The target was the thiosulfate sulfurtransferase GlpE from Clostridia.

Target sequence: MFQIETISAKMLDYYVERSDAVIIDLRDPAAYRRGHVRNAVNIPYRELEEYLEKKQDQKYHFPKDKLLIFYCDRGGASMQAARSLARQGCRTRSVIGGFAAYRGRNLVRG

Starting antibody Fv, numbered sequentially along each chain: VH: QVQLVQSGAEVKKPGSSVKVSCKASGGPIINYAYSWVRQAPGQGLEWMGGIILLFDKTNYAQKFQGRVTITADESTSTAYMELSSLRSEDTAVYYCARGPPTIEPLNNSLEVWGQGTLVTVSS VL: AIRMTQSPSSVSASVGDRVTITCRASQGISDSLAWYQQKPGRAPKLLISTASTLQSGVPSRFSGGGSGRGFTLTISSLQLEDFATYYCQQYDSDPSTFGQGTKVEIK

The two are predicted to dock like this:
């Protein structure tokens, strides 16, 4: 079935500069600052869970007309995030193997 | 990486308009909020407004409402600020700046700054 | 708009001194507070975001503290390159606002 859409970590470099995709890093802020994919938005998974449970204000605005590409450390949380947002009508992908599998040219700090 | 390069200095007469450009090197601008901040000679920093293209959203400080228009062109990775009905007190350096990648409304810290554009308003 | 008040307006200090700058908000802003350094003729440079998070490449002698309404920037051992004007910024609510600045001068 196609509701679980994944991409390889190699494909992240293709999406970094695309205007029809948003890359989302689900790791904690310290991990993000130590190294992340350039242009990725940091939304720690715990905060995303709180948003999905409708326990917080309108902090996140997920566009339905963009591809949302989620990664975490090893891929578990990003698969769950991708499923949850897909149920809300978003187009989503999860990165196989997470940030741990990323070997591309768009690694940045900050 | 990212650099914000602004258009050059301008000298304007009272009552005219100025449009300052701010080009971002490298990558998309859709999930960033761009802000405009000015600094009059010898004075502090003043936030004017900002834009985030992901949601086609702009916001302006009340002081500039009706005189400022902030736009952006994704295809050229360029943000613009236009200030109309210029007065001598609008003489300032105008900075563009942007925060971290975001899908939130406009407010954030400003991580990357342009070099500034001096606008002088004199008769 | 939230008023941001810095103190002192200026400070004269020697290399090696500990310098503390205070920033107070007219209402609570949680930790949505940034600190900037600006040298003459240059754009501001972000030092600290989220009240206490040091930006990459900023020397560890800089630290930030506080929450709610009262915030500090501390330079633990002032260096020659630290003579500049420092600004705080709240980004909790619209419009974003800056403090009036604190000039750090060599004694």
């Amino acid at each position: 079935m196609f509701q679980i859409e994944t991409i390889s970590a190699k494909m992240l470099d293709y999406y970094v500069e695309r205007s029809d995709a948003v890359i989302i890093d689900l790791r904690d802020p310290a991990a993000y600052r130590r190294g992340h994919v350039r242009n990725a938005v940091n939304i720690p998974y715990r905060e995303l869970e709180e948003y999905l449970e409708k326990k917080q204000d309108q902090k996140y605005h997920f566009p339905k007309d963009k591809l949302l590409i989620f990664y975490c450390d090893r891929g578990g949380a990003s698969m769950q995030a991708a499923r949850s947002l897909a149920r809300q009508g978003c187009r989503t992908r999860s990165v196989i193997g997470g940030f741990a599998a990323y070997r591309g040219r768009n690694l940045v700090r900050g | 990486q990212v650099q914000l390069v602004q258009s050059g200095a301008e000298v304007k007469k009272p009552g005219s308009s100025v449009k300052v450009s701010c080009k971002a090197s490298g990558g998309p601008i859709i999930n960033y909020a761009y802000s405009w901040v000015r600094q009059a000679p010898g004075q502090g920093l003043e936030w004017m407004g900002g834009i985030i293209l992901l949601f086609d959203k702009t916001n302006y400080a009340q002081k500039f409402q009706g005189r400022v228009t902030i736009t952006a062109d994704e295809s050229t990775s360029t943000a613009y600020m236009e200030l109309s009905s210029l007065r001598s007190e609008d003489t300032a350096v105008y900075y563009c700046a942007r925060g971290p990648p975001t899908i939130e409304p406009l407010n954030n810290s400003l991580e990357v700054w342009g070099q500034g554009t001096l606008v002088t308003v004199s008769s | 708009a939230i008023r941001m008040t810095q103190s002192p307006s200026s400070v004269s200090a020697s290399v090696g001194d500990r310098v503390t700058i205070t920033c107070r908000a007219s209402q609570g802003i949680s930790d949505s507070l940034a600190w900037y350094q600006q040298k003459p003729g240059r754009a501001p440079k972000l030092l600290i975001s989220t009240a206490s998070t040091l930006q990459s490449g900023v020397p560890s002698r800089f630290s930030g503290g506080g929450s709610g309404r009262g915030f500090t920037l501390t330079i633990s051992s002032l260096q020659l390159e630290d003579f500049a004007t420092y600004y705080c910024q709240q980004y909790d609510s619209d419009p974003s606002t800056f403090g009036q600045g604190t000039k750090v001068e060599i004694k």

All structures and binding outcomes described here were predicted by computation, and none was measured.

The first round modified the binder through VH I103G, and its predicted affinity held about steady. In CDR-H3, the isoleucine had rested against target I43, Y60 and F62. Glycine gave up this hydrophobic packing but, in a shifted pose, formed a backbone-to-backbone hydrogen bond with target N42, while VH L54 reached target V22 and V41. Gains and losses seem to have balanced, and the starting design remained the reference, the best design so far.

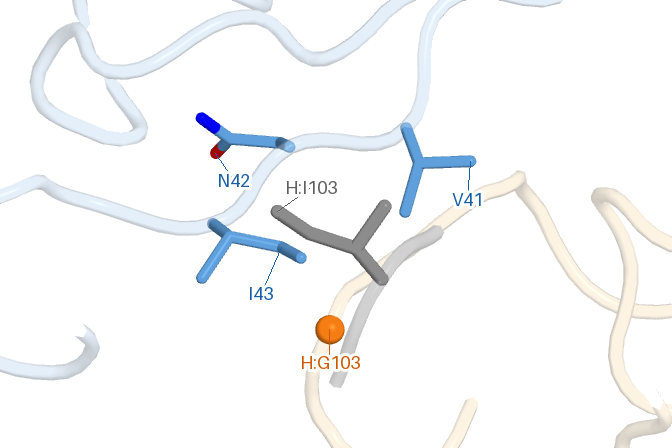
VH I103G near target V41, N42 and I43, with the old side chain in gray, the new residue in orange and the target in blue. Throughout, dashed lines are the polar contacts of just the one model drawn; only those that persist from model to model count as bonds in the text.

Carrying VH P101H, the modelled complex appeared less stable than the reference. This CDR-H3 proline had lain along target N39, A40 and V41, whereas histidine touched target Y32 and V41 and the binder moved. A larger, polar ring may have suited the surface around target V41 poorly. Proline was retained.

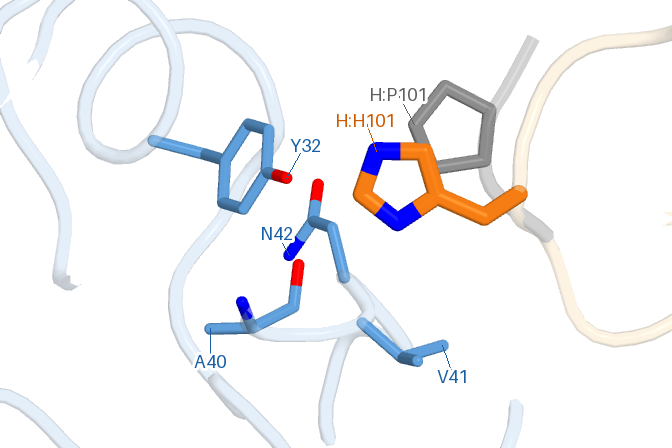
VH P101H with target Y32, A40, V41 and N42.

For VH Y32S, weaker binding was the prediction. The CDR-H1 tyrosine had both leaned on target N39 and hydrogen-bonded to it. Serine kept a hydroxyl group but was probably too short to use it, making no lasting contact. As the pose shifted, VH P101 also left target N39. The edit was discarded.

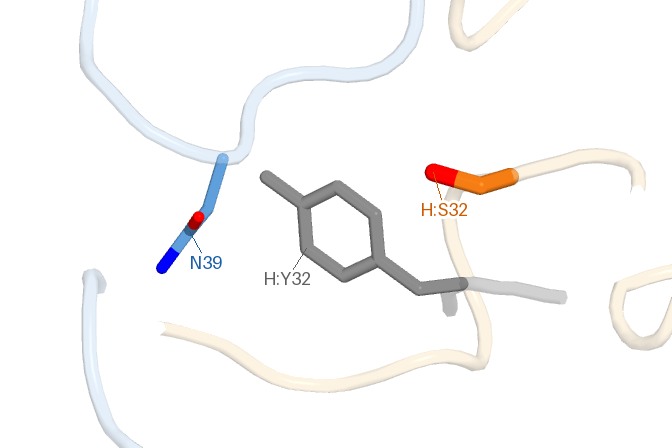
VH Y32S beside target N39.

When VH N31S, Y32D, L54I and E104Y were introduced together, binding was expected to weaken. VH S31 preserved the hydrogen bond to the backbone of target N39 but lost the asparagine's contact with target V41, and VH D32 had no stable partner. In CDR-H2, VH I54 kept target P63 and K66 and added V22, while in CDR-H3, VH Y104 exchanged target K59 for E47. The thinner contact around target N39 may have mattered, but no edit could be singled out, and none was kept.

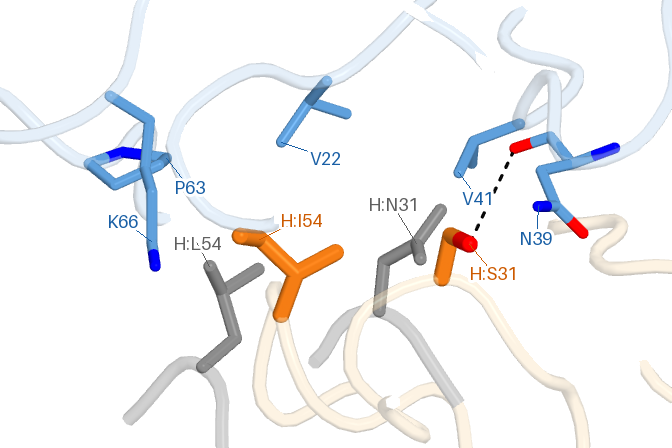
VH L54I and N31S with target V22, N39, V41, P63 and K66.

The next round combined VH G27E, I30Y, Y32Q and P101S, and predicted binding deteriorated sharply. The variant could not be placed reliably on the target, so its contacts were unknown. In the reference, VH G27 had grazed target E17, R38 and N39, VH I30 had rested on target S19, and VH Y32 and P101 had both engaged target N39. Disturbing CDR-H1 and CDR-H3 at once may have removed too much support, and the set was dropped.

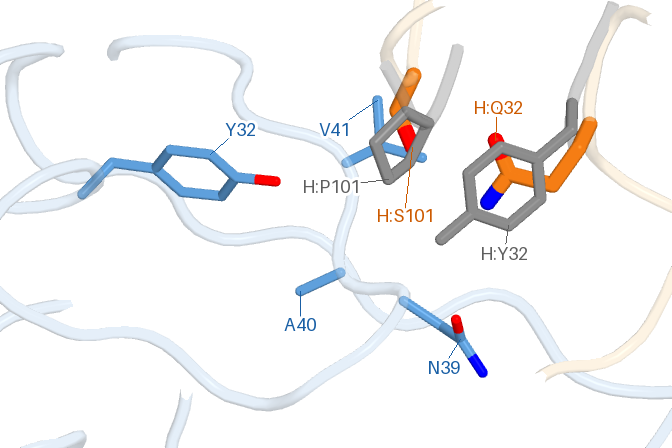
VH P101S and Y32Q, overlaid on the reference pose, with target Y32, N39, A40 and V41.

The VH P101V form of the binder was predicted to grip the target more tightly. Of the proline's partners, valine kept only target V41. In the shifted pose, VH L54 traded target K66 for V22, VH F55 reached target Y60 and F62, and VH Y32 let go of target N39. A compact nonpolar side chain plausibly suited target V41 better than histidine had, while freeing the backbone from proline's ring. The new contacts alone did not explain the gain, since they had also appeared with VH Y32S. This variant became the reference.

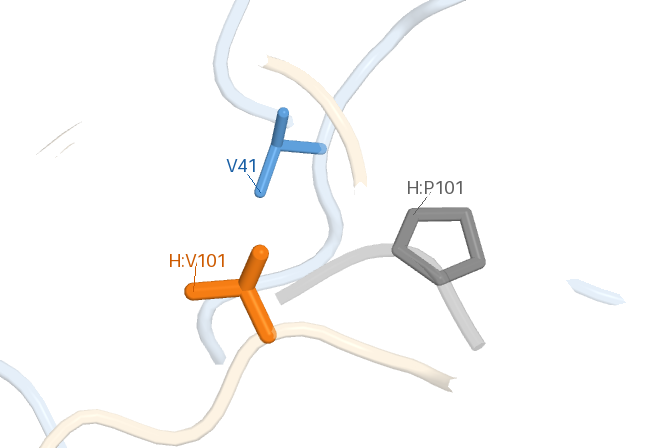
VH P101V against target V41.

With the binder modified through VH L54Y, computed affinity fell steeply. The leucine had been nestled against target V22 and P63, and the tyrosine variant yielded no dependable binding mode. Its long, hydroxyl-tipped ring was probably too bulky for this nonpolar site, and leucine stayed.

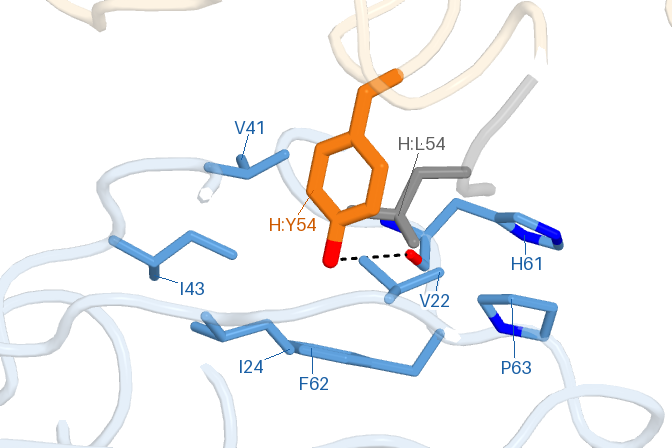
VH L54Y among target V22, I24, V41, F62 and P63.

Bearing VH N31D, the complex appeared far less stable in the prediction, and its arrangement was uncertain. The CDR-H1 asparagine had hydrogen-bonded to the backbone of target N39 while lying against that residue and V41. Aspartate has nearly the same shape, but it cannot donate a side-chain hydrogen bond and would bring a charge close to the valine. Either difference could account for the loss, and the edit was rejected.

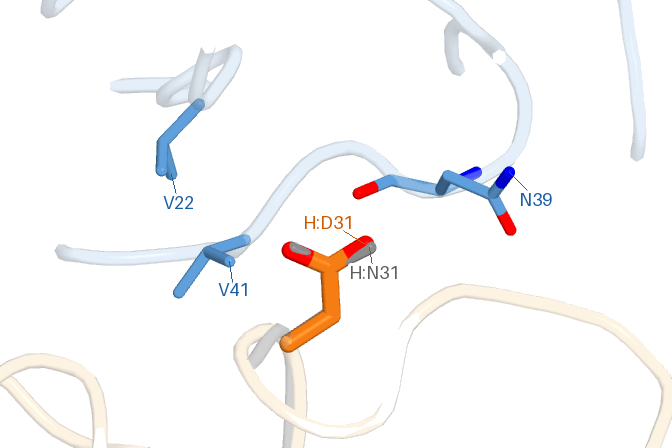
VH N31D, overlaid on the reference pose, with target V22, N39 and V41.

For VH G27D, P28Y, I103D and L106Y together, the predicted verdict was much poorer binding. No credible pose emerged. Previously, VH G27 had brushed target N39 and VH P28 had rested on it, VH I103 had met target I43, L48 and Y51, and VH L106 had lain against target Y60. An aspartate among the isoleucine's hydrophobic partners was one possible cause, although the edits could not be separated. The reference was unchanged.

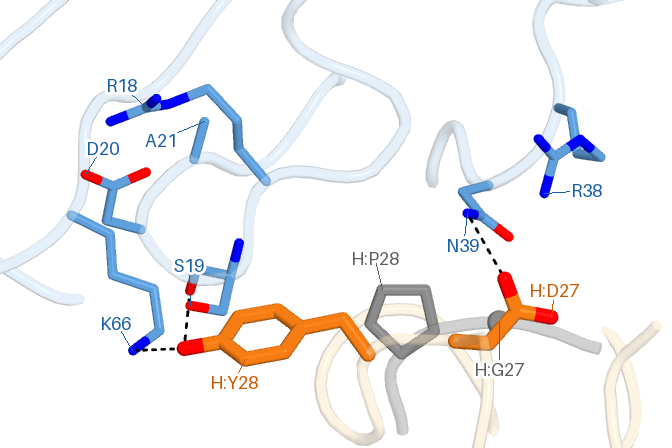
VH P28Y and G27D near target R18, S19, D20, R38 and N39.

Once VH L54V was introduced, binding was predicted to weaken. Valine still touched target V22 but no longer reached P63. Nonpolar character was apparently not enough here, and the side chain also needed the length to span both residues. Leucine was therefore kept.

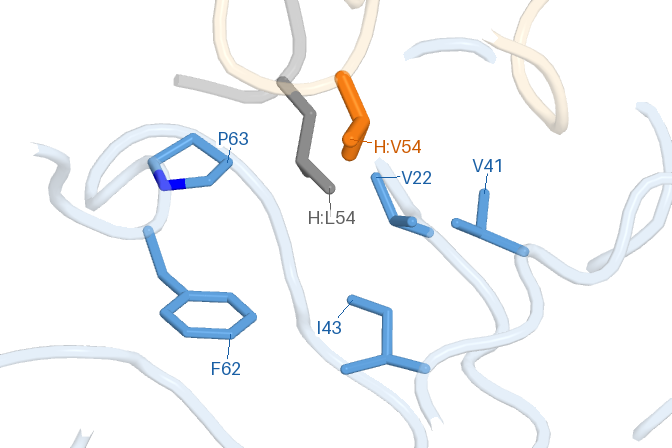
VH L54V with target V22, V41, I43, F62 and P63.

In the round with VH F55E, modelled binding deteriorated greatly relative to the reference. The CDR-H2 phenylalanine had sat against the aromatic residues Y60 and F62 of the target, and with glutamate no trustworthy complex was obtained. A carboxylate would offer little of that packing and would be costly to strip of water. The edit was not carried forward.

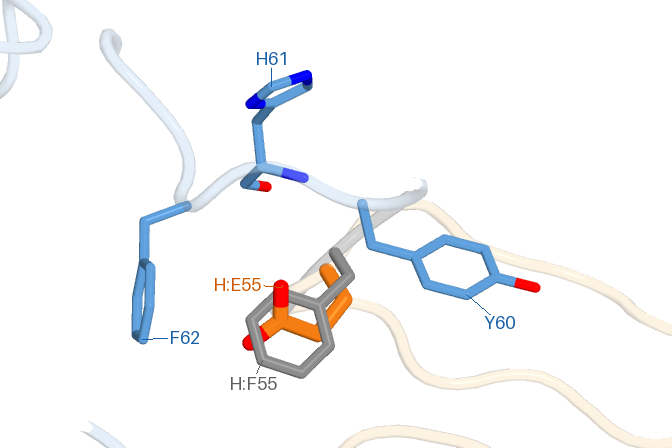
VH F55E, overlaid on the reference pose, with target Y60, H61 and F62.

The VH L54E form was expected to hold the target far less tightly. It too lacked a well-defined pose. Glutamate is long enough to stand in for leucine, but target V22 and P63 offer nothing to offset its charge, which probably made the site inhospitable. The reference stood.

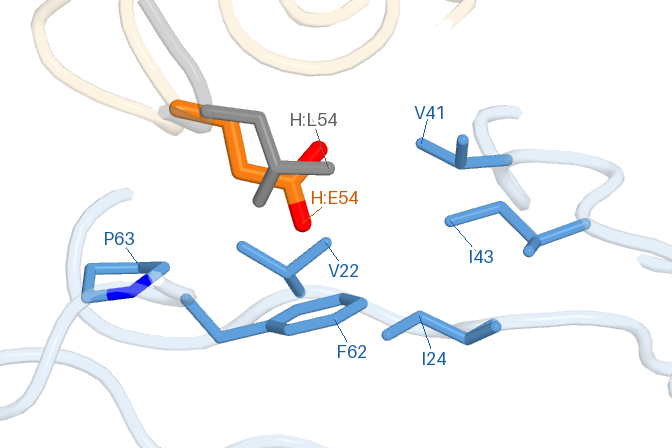
VH L54E, overlaid on the reference pose, with target V22, I24, V41, F62 and P63.

The binder was next altered through VH N31F, and its predicted affinity fell. Phenylalanine touched target N39 and V41 and also reached V22, but the hydrogen bond to the target backbone was gone. In the shifted pose, VH P28 left target N39 and VH L106 left target Y60. Together with the aspartate result, this suggested that the hydrogen bond was worth more than added nonpolar surface. Asparagine was retained.

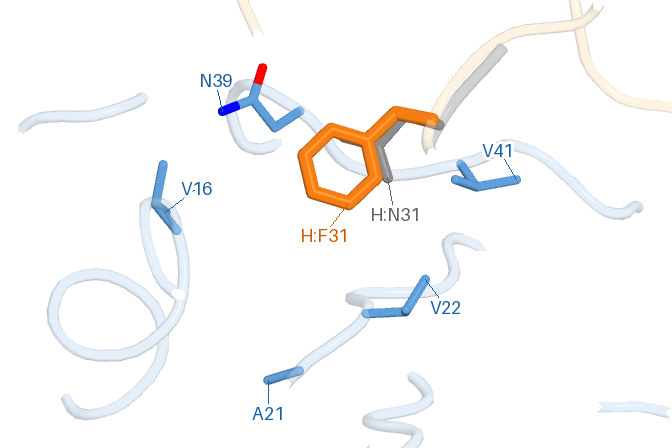
VH N31F with target V16, A21, V22, N39 and V41.

Carrying VH L54R, the predicted complex appeared much less stable than the reference. No reliable placement was found, so nothing could be said of the arginine's contacts. Since glutamate had fared similarly, the site at target V22 and P63 seemed to disfavor charge of either sign, and arginine's length may have added crowding. The edit was set aside.

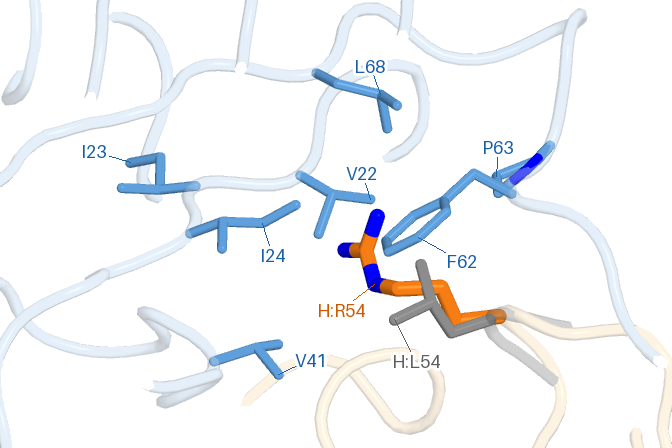
VH L54R, overlaid on the reference pose, with target V22, I24, V41, F62 and P63.

For VH I103G, now made alongside VH V101, stronger binding was the prediction. Isoleucine's contacts with target I43, L48 and Y51 gave way to light contact between glycine and target P29 and N42. The binder shifted, restoring the hydrogen bond and packing between VH Y32 and target N39 and bringing VH L54 onto target V41. In exchange, VH E104 lost a salt bridge to target K54, and VH P28 and L106 lost their packing. The same edit had been neutral alongside VH P101, so valine and glycine may together have let the loop settle more favorably. This design became the reference.

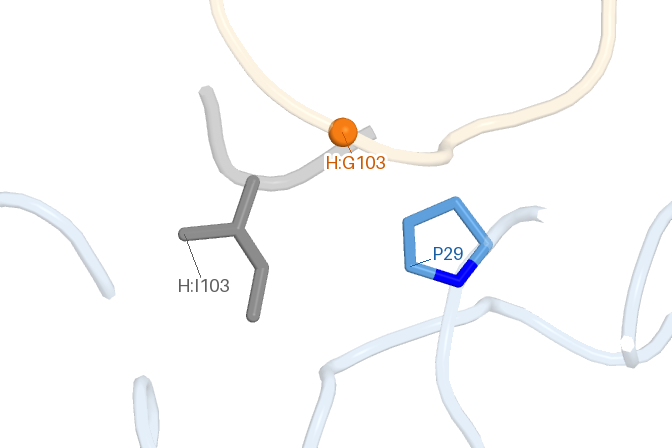
VH I103G near target P29.

When VH G26M, G27F, P100G and E111N were made together, binding was computed to weaken. All lay at the margin of the interface. VH M26 skimmed target E17 as glycine had, but VH F27 lost its slight contact with that residue. In CDR-H3, VH G100 no longer brushed target Y32 and G110, nor VH N111 target G110. Such small losses hardly explained the result, and altered loop flexibility may have contributed. None of the edits was adopted.

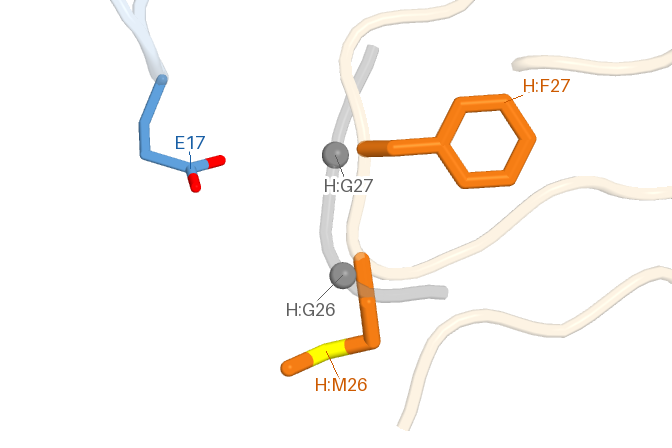
VH G26M and G27F near target E17.

The following round combined VH G27H, P28I, I30S and E111Q, and predicted binding improved. Where proline had only grazed target E17, R18 and N39, VH I28 settled against target E17, R18 and S19. VH H27 made no persistent contact, and VH S30 and Q111 stayed in light touch with target K66 and G110, respectively. VH N31 lost its packing against target N39 but kept the hydrogen bond. The isoleucine's fuller contact was the most visible gain, though it was never tested alone. The whole set entered the reference.

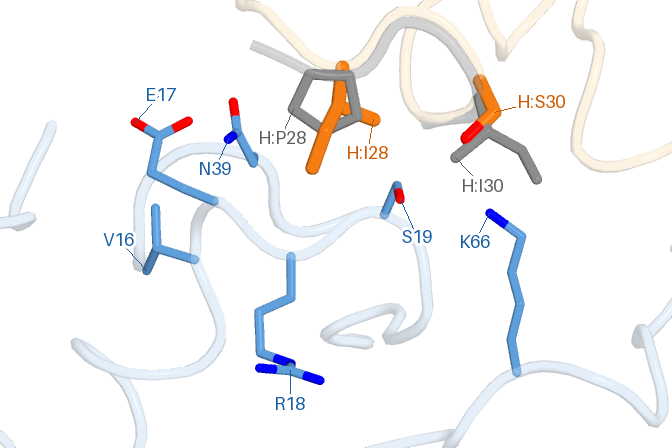
VH P28I and I30S with target V16, E17, R18, S19, N39 and K66.

This was the best design overall, predicted to bind far better than the start and with a confidently modelled interface. It carried VH G27H, P28I, I30S, P101V, I103G and E111Q, with VL unchanged.

Final sequences: VH: QVQLVQSGAEVKKPGSSVKVSCKASGHIISNYAYSWVRQAPGQGLEWMGGIILLFDKTNYAQKFQGRVTITADESTSTAYMELSSLRSEDTAVYYCARGPVTGEPLNNSLQVWGQGTLVTVSS VL: AIRMTQSPSSVSASVGDRVTITCRASQGISDSLAWYQQKPGRAPKLLISTASTLQSGVPSRFSGGGSGRGFTLTISSLQLEDFATYYCQQYDSDPSTFGQGTKVEIK

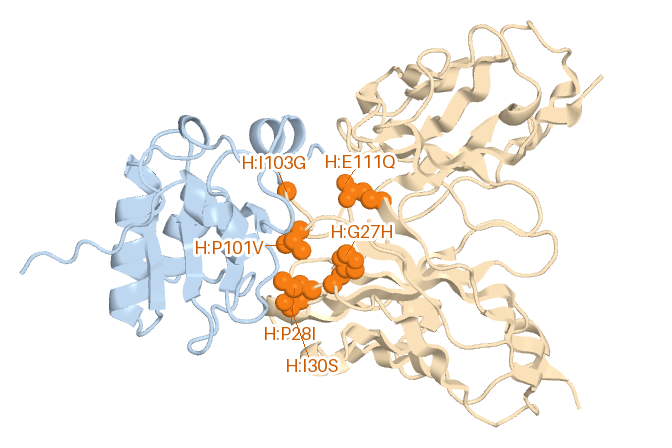
The whole final complex, with the target in pale blue, the binder in pale orange and side chains that differ from the start as orange spheres.

For this target, the predictions favored an interface carried by VH. At target N39, they preferred asparagine at VH 31 to bond with the backbone and tyrosine at VH 32 to supply both packing and a hydrogen bond. In CDR-H2, they favored leucine at VH 54 to span target V22 and P63, and an aromatic ring at VH 55, which finally lay against target V41, I43, Y60 and H61. In CDR-H3, they favored a compact nonpolar valine at VH 101, resting on target V41 and bonding backbone to backbone with target N42, combined with glycine at VH 103.

Support in the final model came from VH I28 along target E17 to S19, VH T102 at target N42, VH L106 at target K59 and Y60, and VH K57 at the backbone of target Q58. Salt bridges joined VH E74 to target K66 and VH E104 to target K59, although the latter glutamate also lay near the like charge of target E47. These contributions were not tested individually.

The predictions argued most strongly against acidic residues at VH 31, 54 and 55, and against arginine or tyrosine at VH 54. They also disfavored shortening VH 32 or 54, trading the hydrogen bond at VH 31 for an aromatic ring, and placing histidine at VH 101.